Substitutions in a minibinder against a fungal DUF1772-domain-containing protein

Target sequence: MATQPVPLSTQLHALGVTAALVYSGFSFGASYLTVPLVIPLPARHATVFFRDFFYNGATAMVPLSLLGAAACATGSYVLRSNARSAEGVVRVLGQEVRASTLGYIAAAALMAGLPWTQAVMMAVNNRLIALAADPGASDRAAAEVVDLLRQWRWMNFVRSTLGLVGGVLGLSAIVGQK

Starting binder sequence: MSSRFYIDLFFLYLNFLARHFDPSDEDERFLYDLGFFYYLFIYFYFGPEAAEELLERFERFIERFRRRRRRRR

In silico complex, binder last:
């Protein structure tokens, strides 16, 4: 039996959902699993680990959020531009919402991680990275290092939720396409 | 990661879209919107020199898209 070709909007929303869920899973794993394992390390090692983890994480997380947002937005653009598309409606919180609108909101949720990082997390990041350059200062500030890692953990749980919201809304957009 | 990686990644995505879009004025405007937001990203994360490189490549990409549109119309 011949299969029907997958619409471009569905391919793009699926790409965006995949990026959002990988982003959310990586970010959640950082807060749930990784940071609690780093906290009991001597502070001189914890700060160096955080620095390397931060830079390596940004290499993966930034492209995922950007391409995920772009894919969700482009899929919604394609849905809105195709006059012959049967664009469905999905009920969200008692409101009927067009599938294309859900994809745009998913893109916004993914993009929100960047200002969250800049406005909320960057001071903690910069302090931990500065301490990583000086093992003696790290060890003298061990209580501060633990406190900073705990702050980071909670702020990053928020960031991972933005990715999860993006993924769920992108999935809802796919389900709403008829 | 270098600005070149992020610029190359953006154009990989744009070339994928171009294979699937039928050229139109509306599609061109949407591509400009994507380019604008990605220009801002490159500008603030990597500086104006990297953003200028992105802009030069984007202008060539858009001109190719415009030539396809003219041939299809």

All structures and binding effects here are computed rather than measured, and could be wrong.

If leucine in place of the binder's Phe10 and phenylalanine in place of Tyr13, both in helix 1, are introduced, the predicted verdict for binding is impairment. Position 10 has no steady contact either way. Phe13 spreads across the target's Leu12, Leu15, Leu67, Ala70 and Ala71, but lacks the hydroxyl that bonded to Thr74 and the Ala70 backbone. Neither substitution can be blamed alone, and the starting design remains the running best.

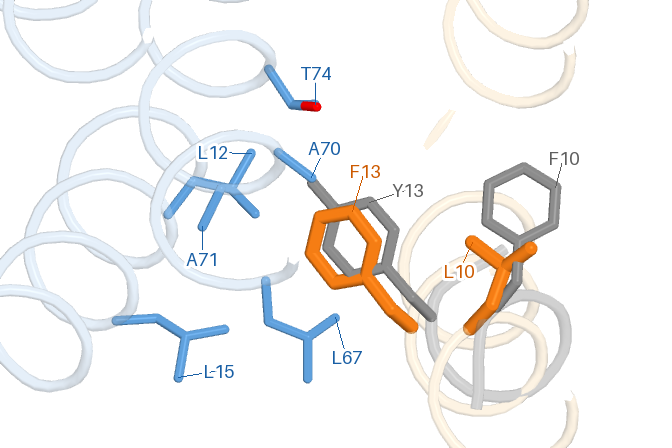
Positions 13 and 10 changed to phenylalanine and leucine, with old side chains in gray, new ones in orange, and target residues including Leu12, Ala70 and Thr74 in blue. Throughout, dashed lines are the polar contacts of just the one model drawn; some don't hold up in repeat predictions, and the text doesn't count them.

Here phenylalanine in place of Tyr13, with tyrosine in place of Phe30 in helix 2, raises predicted binding. Phe13 again gives up its hydrogen bonds and rests on the target's Leu12, Ala70 and Ala71. Tyr30 keeps the old ring's packing on the target's Thr74 and Tyr77, and bonds to Thr74's side chain and backbone. The threonine thus has a new polar partner, which may explain the gain. Both substitutions carry forward.

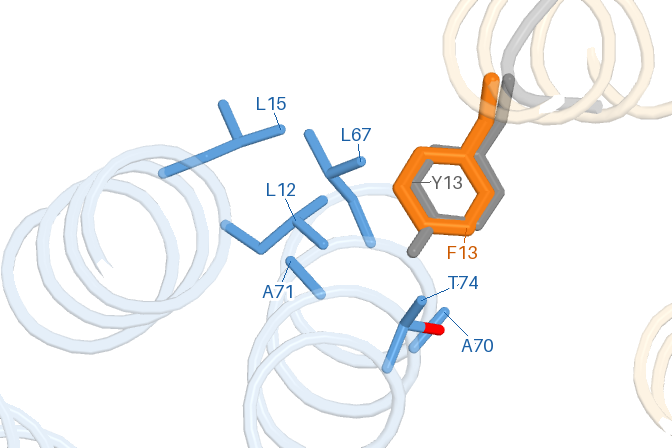
Phenylalanine in place of Tyr13, near the target's Leu12, Ala70 and Ala71.

Benchmarked against the running best, the variant with arginine in place of His20 and phenylalanine in place of Tyr30 ranks lower for predicted binding. Arg20, in helix 1, lies against the target's Leu8 as histidine does. Phe30 retains the packing but cannot hydrogen-bond to the target's Thr74, the likelier cause of the drop.

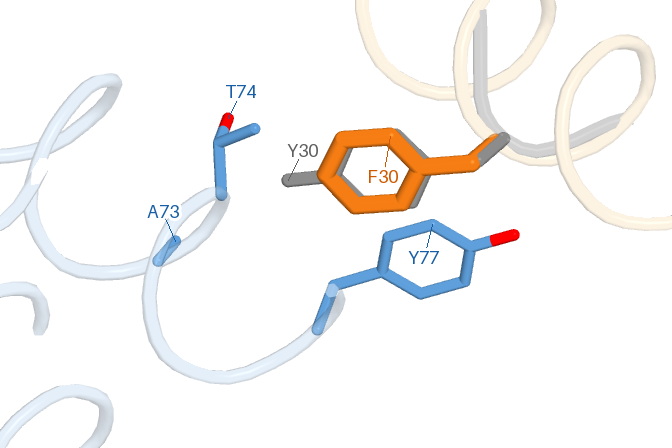
Phenylalanine in place of Tyr30, beside the target's Thr74 and Tyr77.

With phenylalanine in place of Leu17, the computed verdict is severe impairment. The leucine, in helix 1, fits against the target's Leu12 and Thr74, whereas the variant cannot be placed reliably on the target. A larger, rigid ring may not fit that space.

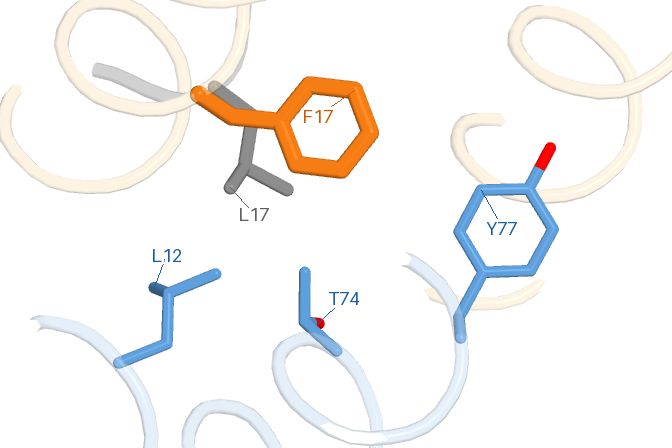
Phenylalanine in place of Leu17, with the target's Leu12, Thr74 and Tyr77.

Aspartate in place of Tyr30 sharply lowers predicted binding. No dependable bound arrangement emerges. Aspartate is probably too short to reproduce tyrosine's bonds to the target's Thr74, and it offers a charge where a ring covered Tyr77.

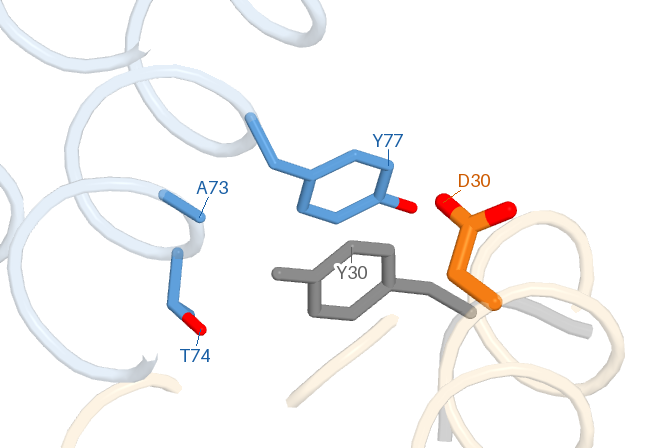
Aspartate in place of Tyr30, overlaid on the earlier pose near the target's Thr74 and Tyr77.

Against the running best, the variant with glutamine in place of Met1 and glycine in place of Phe37 ranks higher for predicted binding. Gln1, at the binder's N-terminus, loses methionine's contact with the target's Thr59. Position 37, in helix 2, has no lasting contact before or after. The contacts do not explain the gain, and both substitutions are kept.

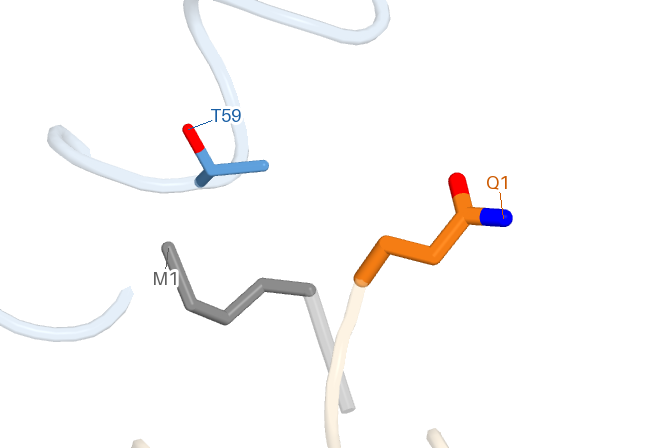
Glutamine in place of Met1, with the target's Thr59.

If aspartate is introduced in place of Leu9, the expected result is a large impairment. In the running best this helix 1 leucine only grazes the target's Pro63. Aspartate makes no steady contact, and the binder shifts position. A charge may be unwelcome near this nonpolar surface, even where contact is light.

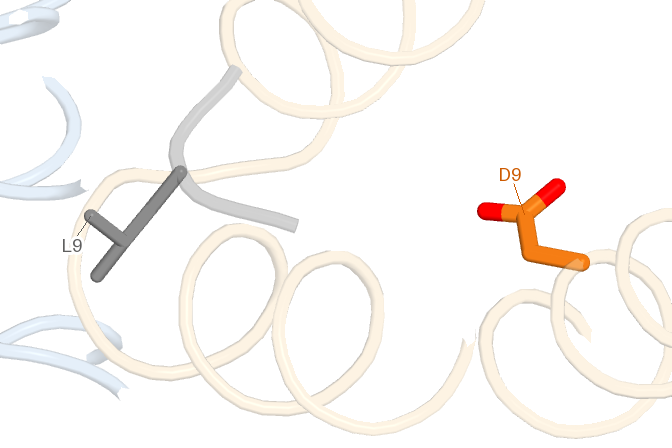
Aspartate in place of Leu9, with the old binder overlaid on the new pose.

Here valine in place of Asp27 and tyrosine in place of Phe41, both in helix 2, greatly lower predicted binding. Asp27 bonds to the target's Tyr77 through both backbone and side chain, while Phe41 sits on the target's Val62 and Leu66. The variant's placement is uncertain. Valine removes a polar partner and tyrosine brings a hydroxyl to a greasy patch, so either could be responsible.

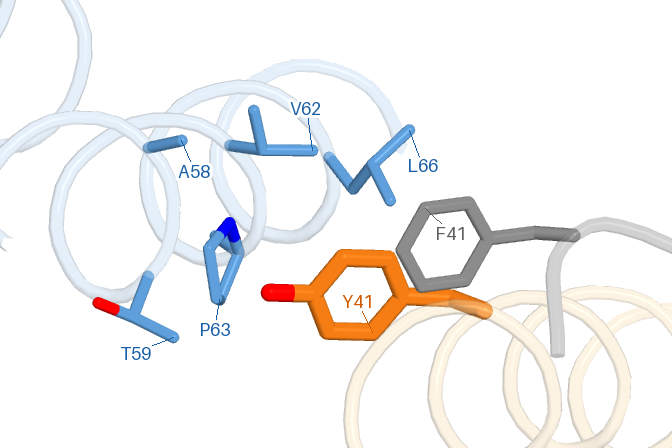
Tyrosine in place of Phe41, near the target's Val62, Pro63 and Leu66.

Benchmarked against the running best, the variant with valine in place of Phe13 and asparagine in place of Leu34 ranks far lower for predicted binding. It finds no convincing position on the target. Valine may be too small to span the target's Leu12, Ala70 and Ala71, while asparagine makes polar a helix 2 position that brushes the target's Thr74. Their effects cannot be separated.

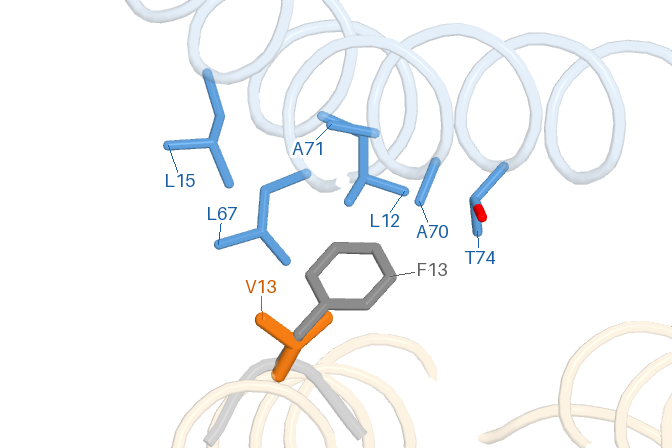
Valine in place of Phe13, overlaid on the earlier pose near the target's Leu12, Ala70 and Ala71.

With leucine in place of Phe21, the predicted verdict is impairment. From the loop after helix 1, the phenylalanine reaches both Leu8 and Tyr77 of the target. Leucine loses Tyr77 and only skims Leu8 and Val78, suggesting that this gap needs the reach of a ring.

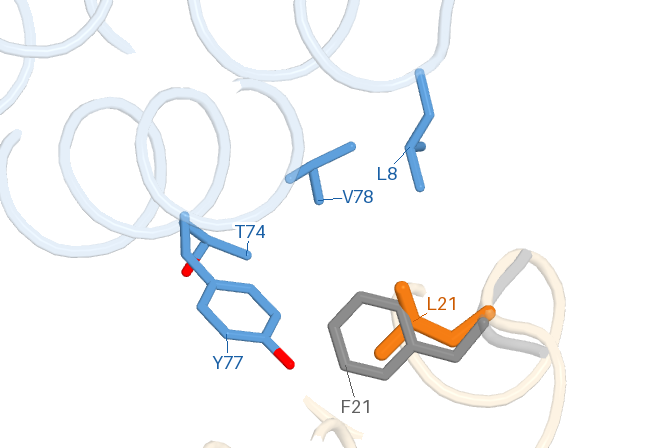
Leucine in place of Phe21, with the target's Leu8, Tyr77 and Val78.

Methionine in place of Glu26, together with tryptophan in place of Asp27, lowers computed binding steeply. Both original residues, early in helix 2, hydrogen-bond to the target's Tyr77, and Glu26 also packs against it. No trustworthy complex is modelled for the variant. Lost polarity or tryptophan's bulk could be the cause.

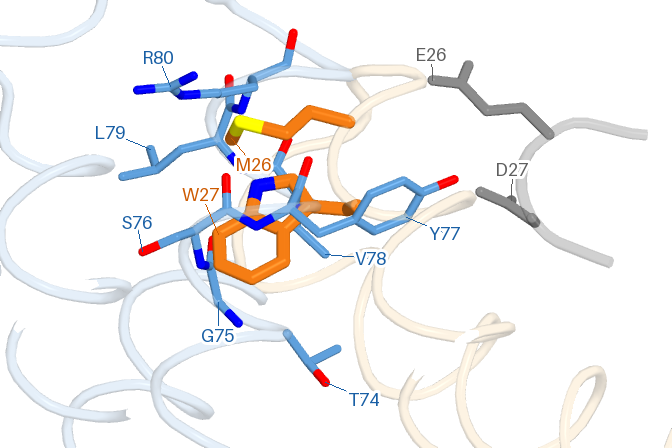
Tryptophan in place of Asp27 and methionine in place of Glu26, overlaid on the earlier pose near the target's Tyr77.

Compared with the running best, the variant with leucine in place of Phe21 and arginine in place of Tyr30 ranks much lower for predicted binding. Its bound position is unresolved. Leu21 alone costs less, so arginine probably adds to the damage. It can donate hydrogen bonds, but its flexible, charged chain seems a poor substitute for a ring on the target's Thr74 and Tyr77.

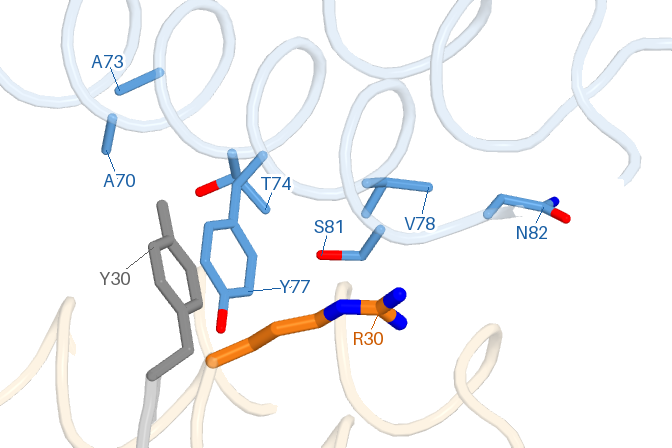
Arginine in place of Tyr30, near the target's Thr74, Tyr77 and Ser81.

If phenylalanine alone is introduced in place of Tyr30, the predicted verdict is severe impairment. The variant has no reliable placement, although only a hydroxyl is removed, which points to the importance of its bonds with the target's Thr74. The earlier pairing with Arg20, made before positions 1 and 37 changed, suffered less, so the size of the penalty appears to depend on context.

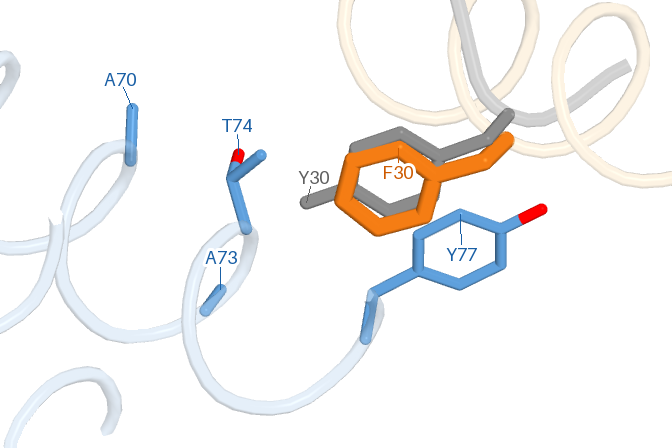
Phenylalanine in place of Tyr30, with the target's Ala70, Ala73, Thr74 and Tyr77.

Here phenylalanine in place of Leu9 and leucine in place of Asp27 markedly lower predicted binding. The model cannot settle on a complex. Phe9 adds bulk near the target's Pro63, and Leu27 cannot form a side-chain hydrogen bond to the target's Tyr77. Valine, tryptophan and leucine at position 27 all accompany large losses, though always alongside another substitution.

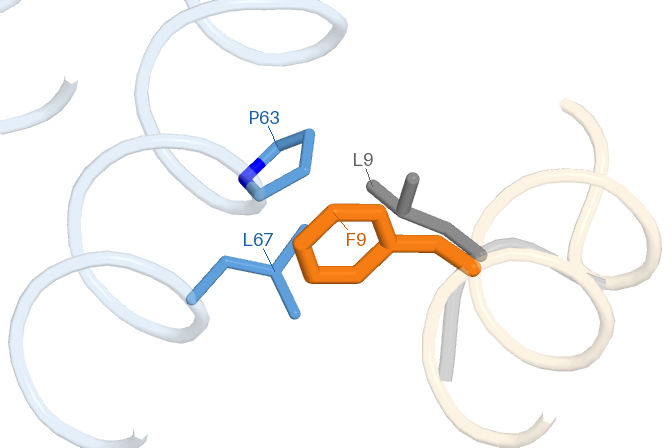
Phenylalanine in place of Leu9, overlaid on the earlier pose beside the target's Pro63 and Leu67.

Benchmarked against the running best, the variant with asparagine in place of Asp27 ranks higher for predicted binding. Asn27 preserves the backbone and side-chain bonds to the target's Tyr77, and the binder's Phe21 gains contact with the target's Val78. A neutral amide may be easier than a carboxylate to shield from water while serving the same partner. Asn27 joins the running best.

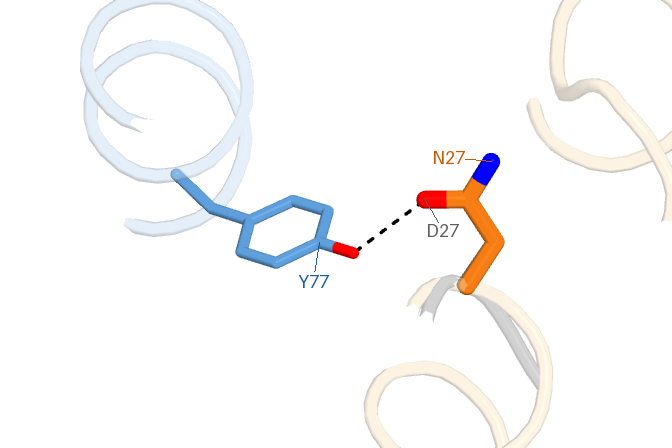
Asparagine in place of Asp27, beside the target's Tyr77.

With asparagine in place of His20 and glutamine in place of Arg73, the computed verdict is essentially no change. Asn20 rests on the target's Leu8 much as histidine does, and the binder's C-terminal position 73 makes no steady contact in either form. Neither substitution is kept.

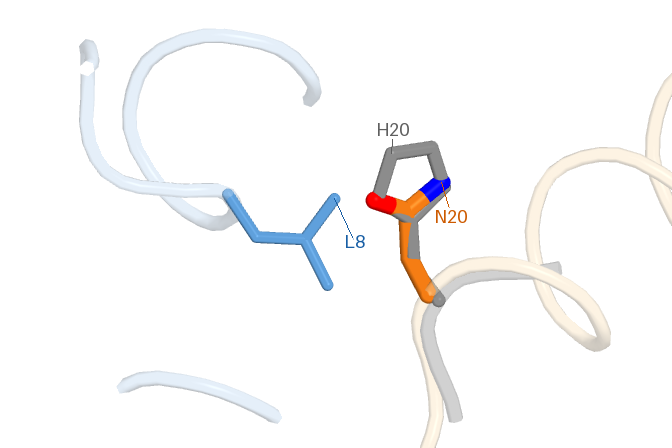
Asparagine in place of His20, next to the target's Leu8.

Methionine in place of Arg69 keeps predicted binding about steady. Neither side chain at this helix 3 position engages the target consistently, which fits the lack of effect. The running best is unchanged.

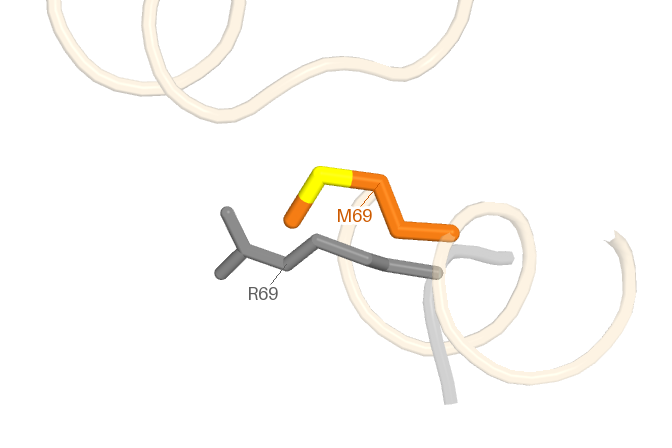
Methionine in place of Arg69, with no target residue close enough to be drawn.

The best design overall is the Asn27 variant, which also carries Gln1, Phe13, Tyr30 and Gly37. Its predicted binding is far better than that of the start, and its interface is modelled with confidence.

Final binder sequence: QSSRFYIDLFFLFLNFLARHFDPSDENERYLYDLGFGYYLFIYFYFGPEAAEELLERFERFIERFRRRRRRRR

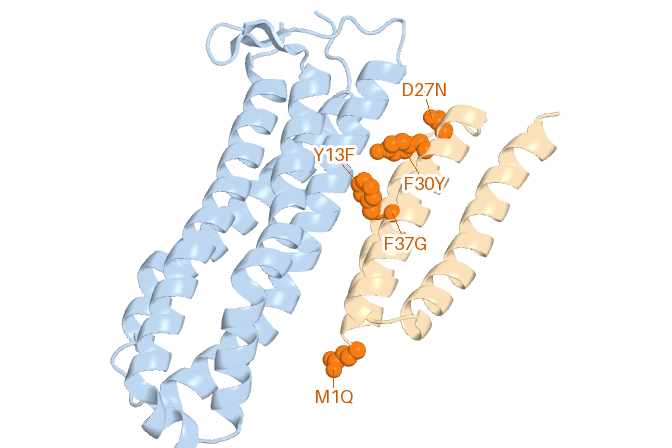
The final complex, with the target in pale blue, the binder in pale orange, and side chains that differ from the start as orange spheres.

The predictions favor a mostly nonpolar, aromatic binder face, with hydrogen bonds placed at the target's Thr74 and Tyr77. The binder's position 30 does best as tyrosine, whose ring covers both residues while its hydroxyl bonds to Thr74. Position 27 favors a small polar partner for Tyr77, with neutral asparagine ahead of aspartate. Beside it, the binder's Glu26 bonds to the target's Tyr77 and Ser81.

Around these, the models favor the binder's Phe21 across the target's Leu8, Tyr77 and Val78, Leu17 against Leu12 and Thr74, and Phe13 on Leu12, Ala70 and Ala71, the last at least when Tyr30 is present. The binder's Tyr6, Phe16, Tyr38 and Phe41 cover further nonpolar surface, though none is tested alone. Positions 20, 69 and 73 appear more tolerant.

The predictions argue against removing the hydroxyl at binder position 30, putting a charge there or at position 9, enlarging Leu17 to phenylalanine, or shrinking Phe21 to leucine. Nonpolar side chains at position 27 also look unfavorable, though that evidence comes only from paired substitutions.